# Variants of a minibinder against a predicted Vibrio hydrolase

The starting design was a 74-residue minibinder that lay with its second and fourth helices against a predicted hydrolase from Vibrio. All structures and outcomes here were computed rather than measured, with each effect based on a model's assessment of the predicted interface.

Target sequence: MVKRPANFHGGTMHKAILFDWGDTLMIDDKTQQGKMRYWDKIQLVNGASETLRKLSSVYPLYVATGAGDSTIKDIHAAFARAEIDVFIKGYFNRQNIPFLKGSSDFYLAISSALGVKPQELCMIGDSLEKDIIPAKQAGLSAIWLNHHRHTPPPQIVAITQLQALENLLL

Starting design: MREQLLALLDVEDSREAYRGFFELMSKASETDDKEEIRKIIKILEEIYEIAKKRGKPKSVKFAKAFIEALKERL

This is the structural model for those sequences.
């Protein structure tokens, strides 16, 4: 069980939760080609459906992805095939947020698009470089999904499975 | 679209202005028609120049970013 660090502010401060797509909610299967909506098999990261269901009862949930070859419609279709679209209030990618995901500007733009302050958002993703560090630089809370159990850098909140989000955010 | 974007340059709260900018651009960007995308780019290039002349650095940054993102779709 992940303890809530003293410098992490969840619960009533957050007005929305952002999730990365590949290897955070859905497995990014390198053997498949083309848009995920058209893959023969779509697989969820362990715990994704249950975690999204529970969190969506408290927070509006959004996807924030760097995927450039999929439109918002394509992303929604992939989520619908996995039957988790019902938990997602909206999707952000390069087409509607015109900054690269590895930049703090990407997360600041999402904050502006949602009409909330950066500290009222929490970003969840598996990439320190694209998800966690840039979100923290923009002033968001961030939780690293540390699949491979690497030693977390200082000041980084990490979990090893999505189910742990219930303890941090509910 | 052009008049709405121009009106947003006068909004004092930069977060409110960007949210309005984002909402307009999200609707405009739904098209896959390259001719419509080119038209949107031309409008944004005008807004960019006006924002520069008015000293609106955040609006300049956002307009430039949307122009570049839309050009990638051409």
């Amino acid at each position: 069980m992940v303890k809530r660090p003293a410098n992490f502010h969840g619960g009533t401060m957050h007005k929305a939760i952002l999730f990365d797509w590949g290897d955070t909610l859905m497995i990014d299967d390198k053997t498949q080609q083309g848009k995920m909506r058209y893959w023969d098999k779509i697989q969820l990261v362990n715990g994704a459906s249950e975690t999204l269901r529970k969190l969506s009862s408290v927070y509006p949930l959004y996807v924030a992805t760097g995927a450039g070859d999929s439109t918002i419609k394509d992303i929604h279709a992939a989520f619908a095939r996995a039957e988790i679209d019902v938990f997602i209030k909206g999707y952000f990618n390069r087409q509607n947020i015109p900054f690269l995901k590895g930049s703090s500007d990407f997360y600041l733009a999402i904050s502006s698009a949602l009409g909330v302050k950066p500290q009222e958002l929490c970003m969840i993703g598996d990439s320190l470089e694209k998800d966690i560090i840039p979100a923290k630089q923009a002033g968001l809370s961030a939780i690293w999904l540390n699949h491979h159990r690497h030693t977390p850098p200082p000041q980084i909140v990490a979990i090893t499975q999505l189910q742990a989000l219930e303890n941090l955010l509910l | 679209m052009r008049e709405q974007l121009l009106a947003l340059l006068d909004v004092e709260d930069s977060r409110e202005a960007y949210r309005g900018f984002f909402e307009l651009m999200s609707k405009a960007s739904e098209t896959d028609d390259k001719e419509e995308i080119r038209k949107i780019i031309k409008i944004l290039e005008e807004i960019y120049e006006i924002a520069k002349k008015r000293g609106k650095p955040k609006s300049v940054k956002f307009a430039k970013a949307f122009i570049e993102a839309l050009k990638e779709r051409l």

On binder helix 2, Tyr18 rested on target Ser112, and Phe22 sat in a largely nonpolar patch formed by target Phe92, Asn96, Ile97 and Ala113. On helix 4, Lys61, Phe62, Ala65, Phe66 and Ala69 covered the target loop at Pro98 and Phe99. Salt bridges joined binder Lys61 to target Asp105 and binder Glu72 to target Arg94. All changes were to the binder, and each mutant was made from and compared with the working design, meaning the best one up to that point.

1. The Ala69→Tyr, Arg73→Leu mutant showed essentially unchanged predicted binding. On helix 4, the tyrosine lay against target Arg94 and Gln95, whereas alanine had met Pro98. The leucine gave up the arginine's faint contact with target Gln95. The gains and losses may have balanced, and the starting design remained the working design.

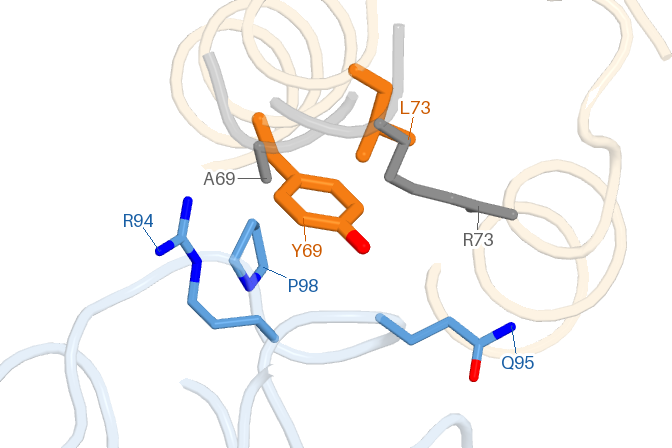
Ala69→Tyr and Arg73→Leu, with old side chains in gray, new ones in orange, and target Arg94, Gln95 and Pro98 in blue. These views use one predicted model apiece and draw its polar contacts as dashes; the text counts only contacts that most of the models share.

2. Under Ser29→Gly and Phe66→Tyr, the modelled affinity moved sharply upward. Tyr66 kept its ring on target Pro98 and added a hydrogen bond to the backbone of target Asn96, which a phenylalanine side chain cannot make. On helix 2, Ser29 had only grazed target Gln95, but Gly29 formed a backbone hydrogen bond to it. Binder Arg15 also gained hydrogen bonds to target Ser111 and the Val116 backbone. These polar contacts plausibly explained the gain, though neither change was tested alone. Both were carried forward.

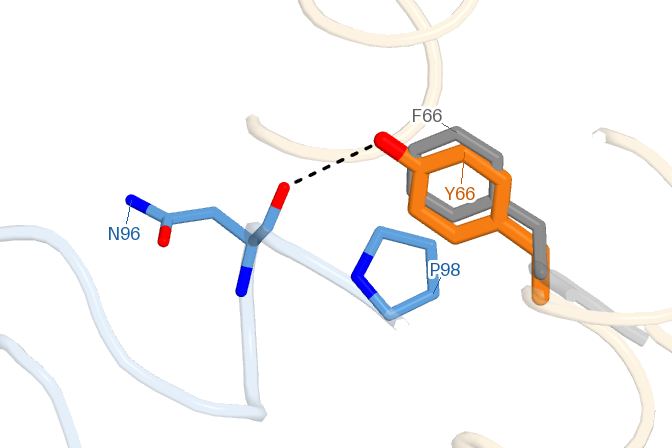
Phe66→Tyr beside target Asn96 and Pro98.

3. According to the model, Ser14→Lys likely diminished binding by a large margin. Neither side chain at this helix 2 position had a lasting contact with the target. Neighbouring Arg15 lost its hydrogen bonds to target Ser111, while binder Phe62 gained contact with target Phe99. The harm may therefore have been indirect, perhaps from placing another positive charge next to the arginine. Ser14 was retained.

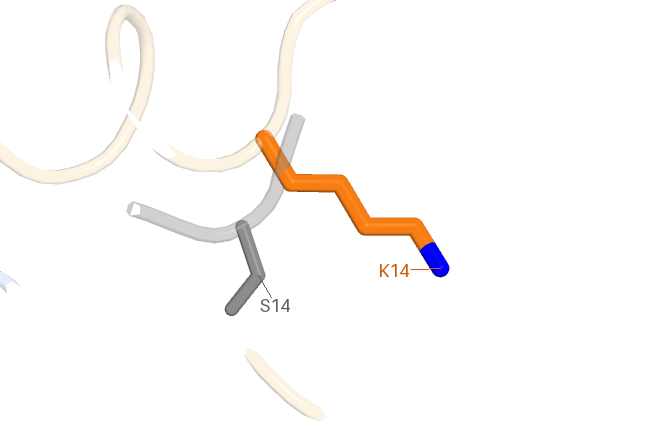
Ser14→Lys, with the old binder laid onto the new pose and no target residue near enough to draw.

4. The Phe22→Tyr, Ser26→Arg, Tyr66→Phe mutant showed much poorer computed binding. Tyr22 occupied the same patch as the phenylalanine, but Arg26, a turn along helix 2, lost the serine's light touch on target Asn96. Phe66 stayed on target Pro98 without the hydrogen bond to the Asn96 backbone, and binder Arg15 let go of target Ser111. The missing hydrogen bonds were a plausible cause, although the loss could not be assigned to one change. The mutant was set aside.

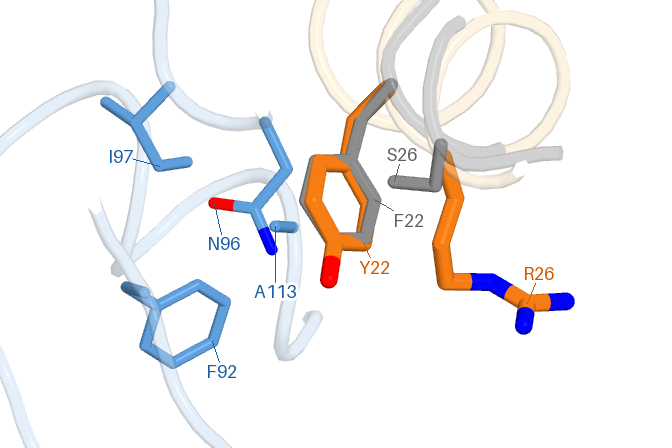
Phe22→Tyr and Ser26→Arg with target Phe92, Asn96, Ile97 and Ala113.

5. Under Asp32→Glu, the predicted affinity hardly moved. The aspartate, in a binder loop, had just brushed target Thr71, and the longer glutamate made no regular contact. Keeping the same charge at the edge of the interface apparently mattered little, and the working design stayed as it was.

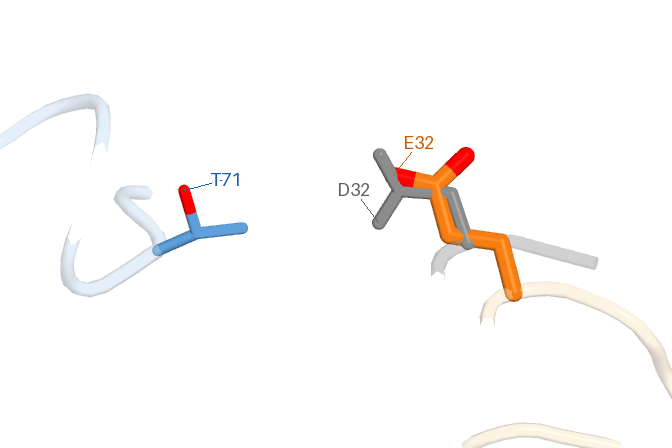
Asp32→Glu near target Thr71.

6. The model indicated that Glu72→Tyr likely weakened binding greatly. The glutamate on helix 4 had formed a salt bridge with target Arg94, whereas the neutral tyrosine found no consistent partner. Binder Ala69 also lost contact with that arginine, and binder Arg15 lost its hydrogen bonds to target Ser111. This suggested that the charge pair helped to seat the binder, and Glu72 was kept.

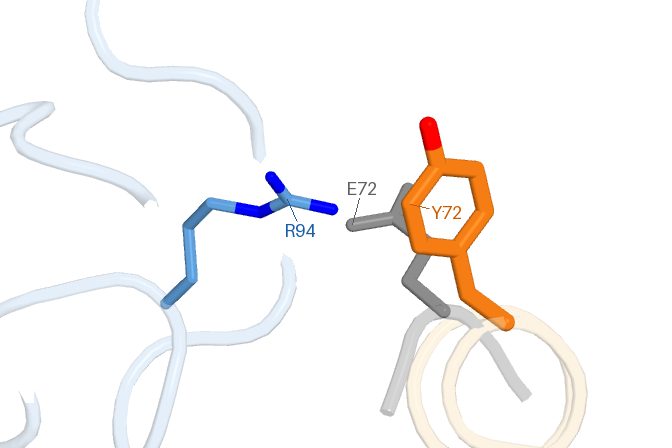
Glu72→Tyr with target Arg94.

7. The Leu24→Ile mutant showed better predicted binding. Neither residue at this helix 2 position engaged the target, so the contacts did not explain the result. Isoleucine branches closer to the backbone and might have altered the binder's internal packing. Ile24 entered the working design.

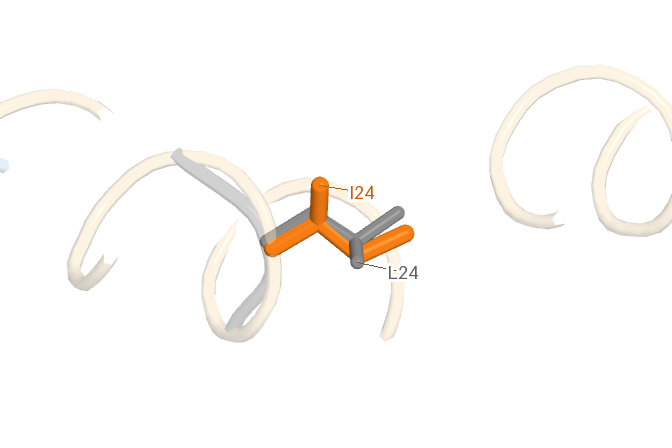
Leu24→Ile, with no target residue close enough to be shown.

8. Under Phe22→Val, Ser26→Gln and Tyr66→Leu, the computed affinity fell steeply. The small valine reached target Ala109 and Ala113 but left Phe92, Asn96 and Ile97. Gln26 partly filled in, lying against target Phe92 and Asn96 and hydrogen bonding to the latter's backbone, while Leu66 kept target Pro98 but lacked the tyrosine's hydrogen bond. The binder shifted, bringing its Met25 onto target Gln95, Asn96 and Pro98 and breaking the bond from its Arg15 to the target Val116 backbone. The new contacts seemed a poor substitute for the aromatic rings, and none of the changes was kept.

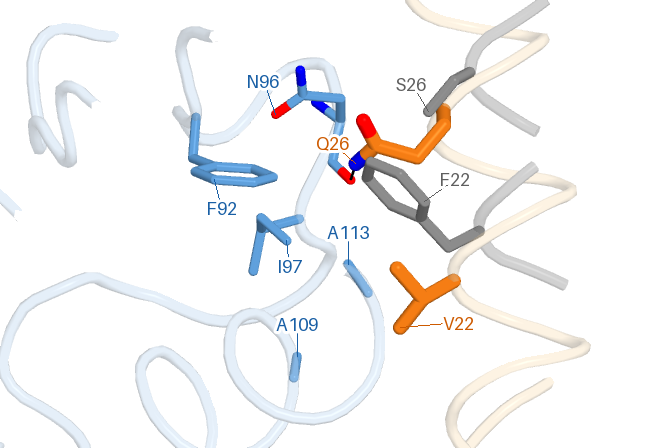
Phe22→Val and Ser26→Gln with target Phe92, Asn96, Ile97, Ala109 and Ala113.

9. By the model's account, Phe22→Tyr, Asp32→Glu and Val60→Ala together likely enhanced binding. Tyr22 preserved the ring's contacts with target Phe92, Asn96, Ile97 and Ala113. Binder positions 32, in the loop, and 60, on helix 4, stayed clear of the target before and after. Asp32→Glu had been neutral alone in an earlier working design, which pointed tentatively to the other changes, but the contacts revealed no cause. All three were carried forward.

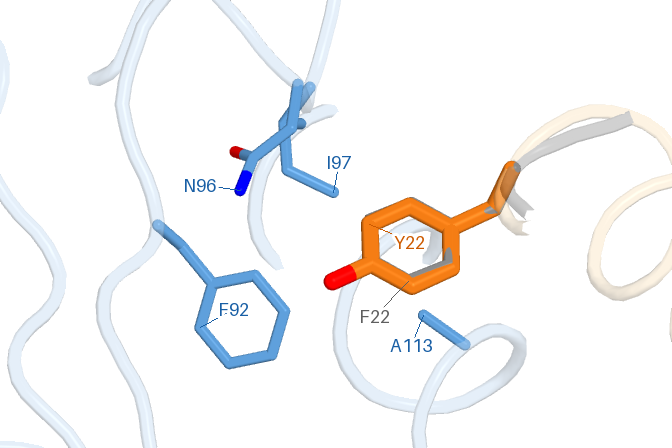
Phe22→Tyr among target Phe92, Asn96, Ile97 and Ala113.

10. The Glu72→Arg mutant showed far poorer modelled binding. The salt bridge with target Arg94 was replaced by two positive charges close together, and binder Arg19 moved from target Ala113 to Ser112. Repulsion probably contributed, but since neutral tyrosine had also fared badly here, the simplest reading was that the position needed its negative charge. Glu72 stayed.

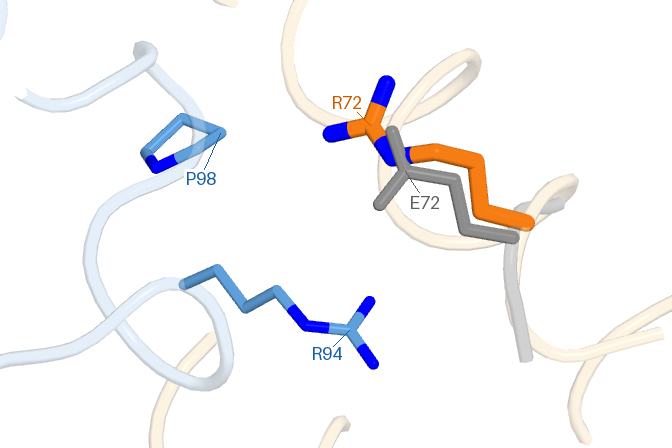
Glu72→Arg with target Arg94 and Pro98.

11. Under Ala65→Met, the expected affinity stayed about level. Methionine lay on target Pro98 and Phe99 just as alanine had, while Lys61, a turn away on binder helix 4, lost its contact with Phe99. The larger side chain may simply have taken surface from its neighbour. The working design kept Ala65.

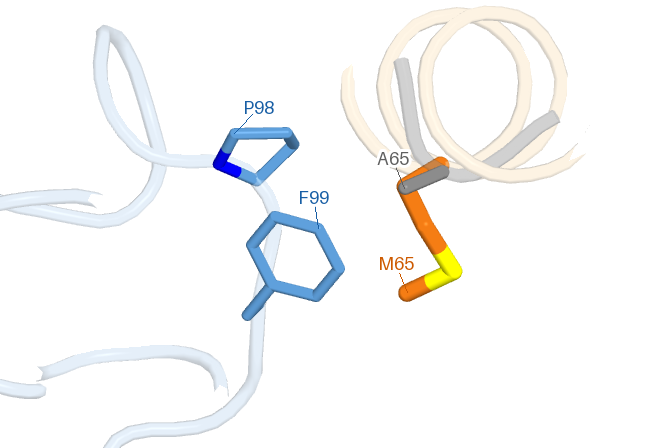
Ala65→Met against target Pro98 and Phe99.

12. In the prediction, Ser26→Arg likely diminished binding. Serine had only skimmed target Asn96, and arginine made no settled contact. Elsewhere, binder Tyr66 lost its hydrogen bond to the Asn96 backbone, and binder Arg15 and Arg19 came away from target Ser112 and Ala113, respectively. A long, charged side chain here appeared to disturb the surrounding fit while adding nothing, and it was not adopted.

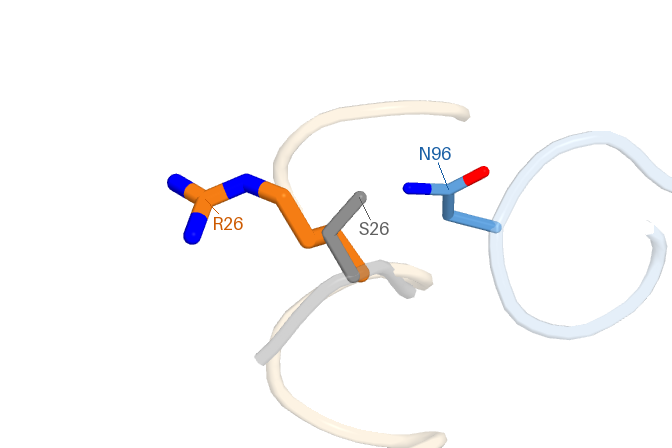
Ser26→Arg near target Asn96.

13. The Tyr18→Trp mutant showed much weaker predicted binding. Tryptophan kept the tyrosine's contacts with target Pro98, Ala109 and Ser112, reached Phe99 as well, and hydrogen bonded to the Ala109 backbone. Binder Arg19 lost target Ala113, but the contacts alone did not account for so large a drop. The bulkier ring may have fitted awkwardly between the target's loop and helix. The change was dropped.

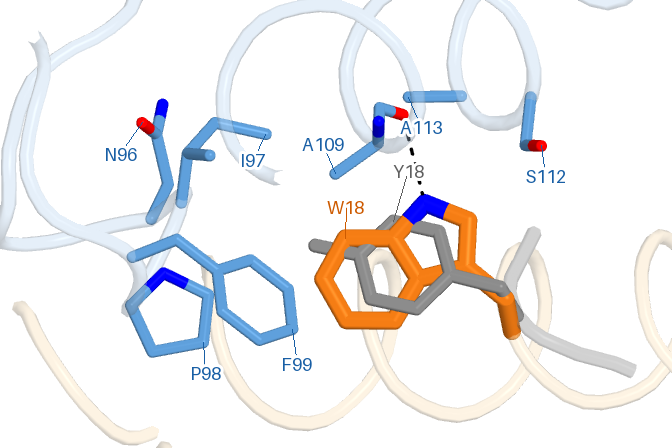
Tyr18→Trp with nearby target residues, including Pro98, Phe99, Ala109 and Ser112.

14. Under Tyr22→Asn, Gly29→Gln and Lys61→Phe, the modelled affinity moved far downward. The binder could no longer be placed reliably, so there were no new contacts to interpret. The changes removed the ring from the target Phe92 patch, added a side chain near target Gln95, and took away the lysine that had lain along target Phe99 and paired with Asp105. Any of these could have contributed, and the working design was left alone.

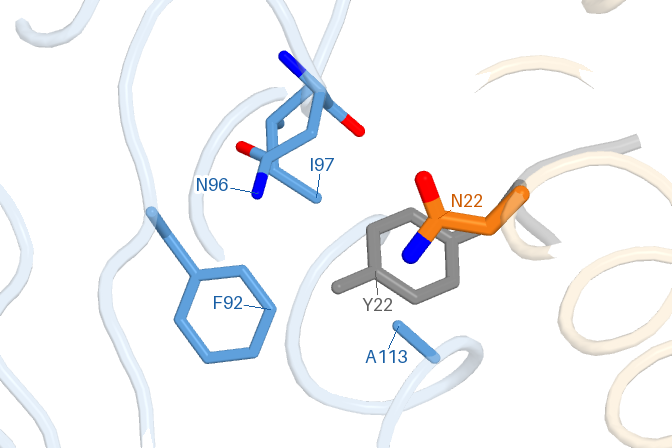
Tyr22→Asn with target Phe92, Asn96, Ile97 and Ala113.

15. The model suggested that Tyr22→Lys with Glu30→Leu likely reduced binding severely. Again, the binder's position was too uncertain for contacts to be read. Glu30, on helix 2, had made only glancing contact with target Gln95, whereas Tyr22 had filled the patch around target Phe92 and Ile97. Exchanging that ring for a flexible, charged side chain was the more probable cause, though it was not isolated. Neither change was kept.

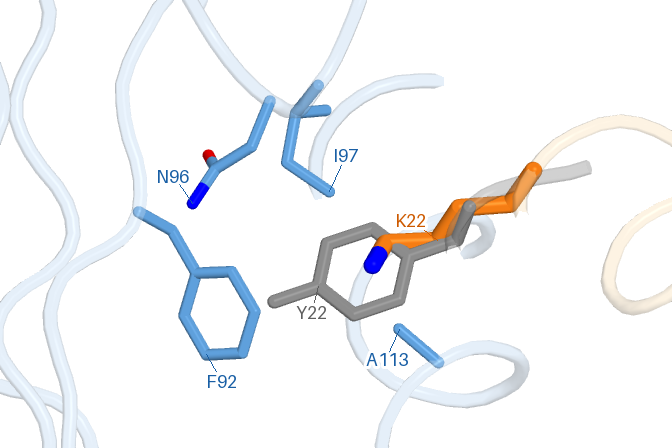
Tyr22→Lys with target Phe92, Asn96, Ile97 and Ala113.

16. The Tyr18→Phe mutant showed better computed binding. Phenylalanine held on to target Pro98, Ala109 and Ser112 and also reached Ile97. Without the hydroxyl, the ring may have settled more closely onto this mostly nonpolar surface, and a snug site would also fit the result with tryptophan. Phe18 joined the working design.

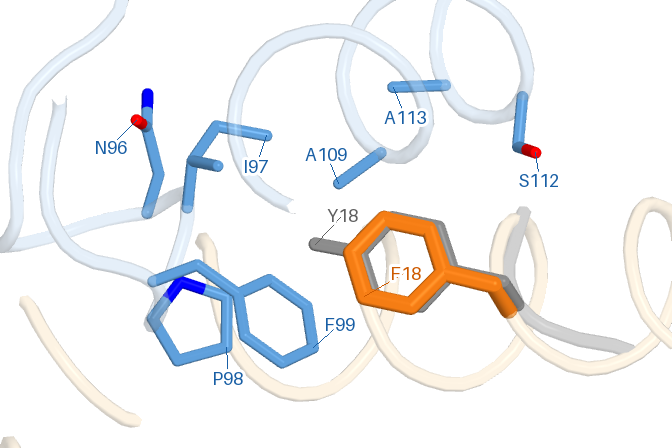
Tyr18→Phe with nearby target residues, including Ile97, Pro98, Ala109 and Ser112.

17. Under Glu30→Ser, Phe62→Tyr and Ala69→Glu, the predicted affinity moved downward. Ser30 lost a marginal contact with target Gln95, and Tyr62 met target Phe99 as lightly as phenylalanine had. Glu69 kept the alanine's contacts with target Arg94 and Pro98 and, along with binder Arg73, came against target Gln95. It formed no salt bridge with Arg94, so partly burying its charge may have been costly, but the three effects could not be separated. The mutant was discarded.

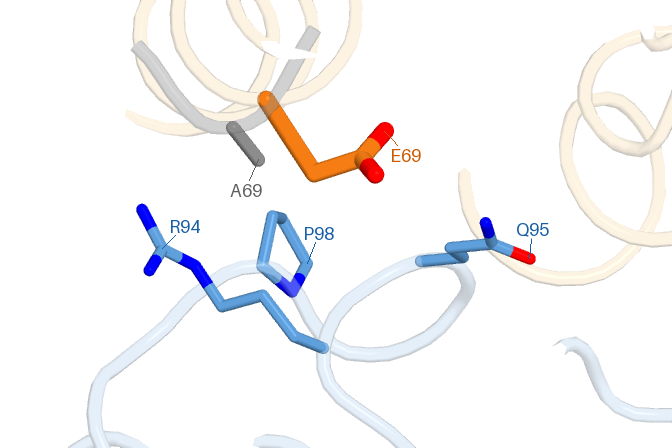
Ala69→Glu beside target Arg94, Gln95 and Pro98.

18. Going by the model, Arg19→Thr likely diminished binding. The arginine on helix 2 had rested on target Ala113, and threonine traded that for a hydrogen bond to the backbone of target Ser112. Such a bond must compete with water and may have been worth less than the longer side chain's packing. Arg19 was retained.

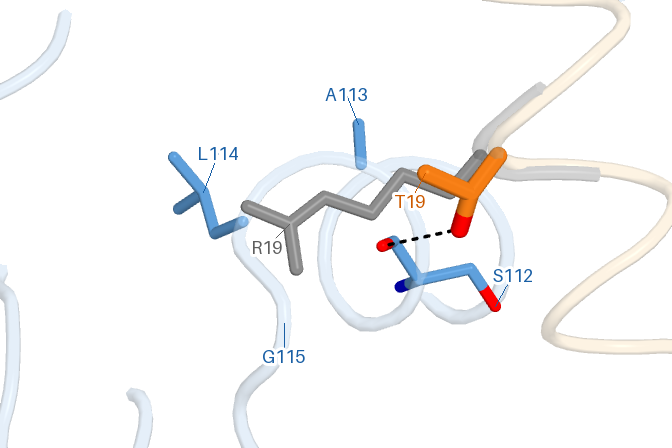
Arg19→Thr with target Ser112, Ala113, Leu114 and Gly115.

The best design overall was mutant 16, which differed from the start by Tyr18→Phe, Phe22→Tyr, Leu24→Ile, Ser29→Gly, Asp32→Glu, Val60→Ala and Phe66→Tyr. Its predicted binding was far better than that of the starting design, and its interface was modelled with confidence.

Final design: MREQLLALLDVEDSREAFRGFYEIMSKAGETEDKEEIRKIIKILEEIYEIAKKRGKPKSAKFAKAYIEALKERL

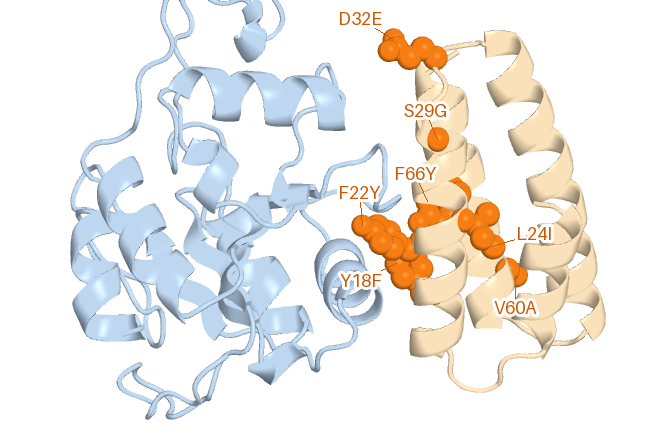
The whole final complex, with the target in pale blue, the binder in pale orange, and side chains that differ from the start as orange spheres.

For this target, the predictions favored aromatic rings on the surface running from target Phe92 through the Asn96 to Phe99 loop to Ala109 and Ala113. At binder position 18, phenylalanine did better than tyrosine. Position 22 accepted phenylalanine or tyrosine, and every mutant without a ring there fared far worse, although each carried other changes too. At position 66, the favored designs had tyrosine, which both covered target Pro98 and bonded to the Asn96 backbone, together with glycine at position 29.

Around these rings, the predictions favored binder Glu72 opposite target Arg94 and binder Arg19 on target Ala113. The best design also had Arg15 hydrogen bonded to target Ser111 and the Val116 backbone, and its Lys61 paired with target Asp105, though neither position was varied alone. Alanine sufficed at binder positions 65 and 69, and isoleucine was preferred to leucine at position 24, away from the interface. The predictions argued against losing the ring at binder position 22 or the negative charge at 72, and against tryptophan at 18, arginine at 26 and lysine at 14.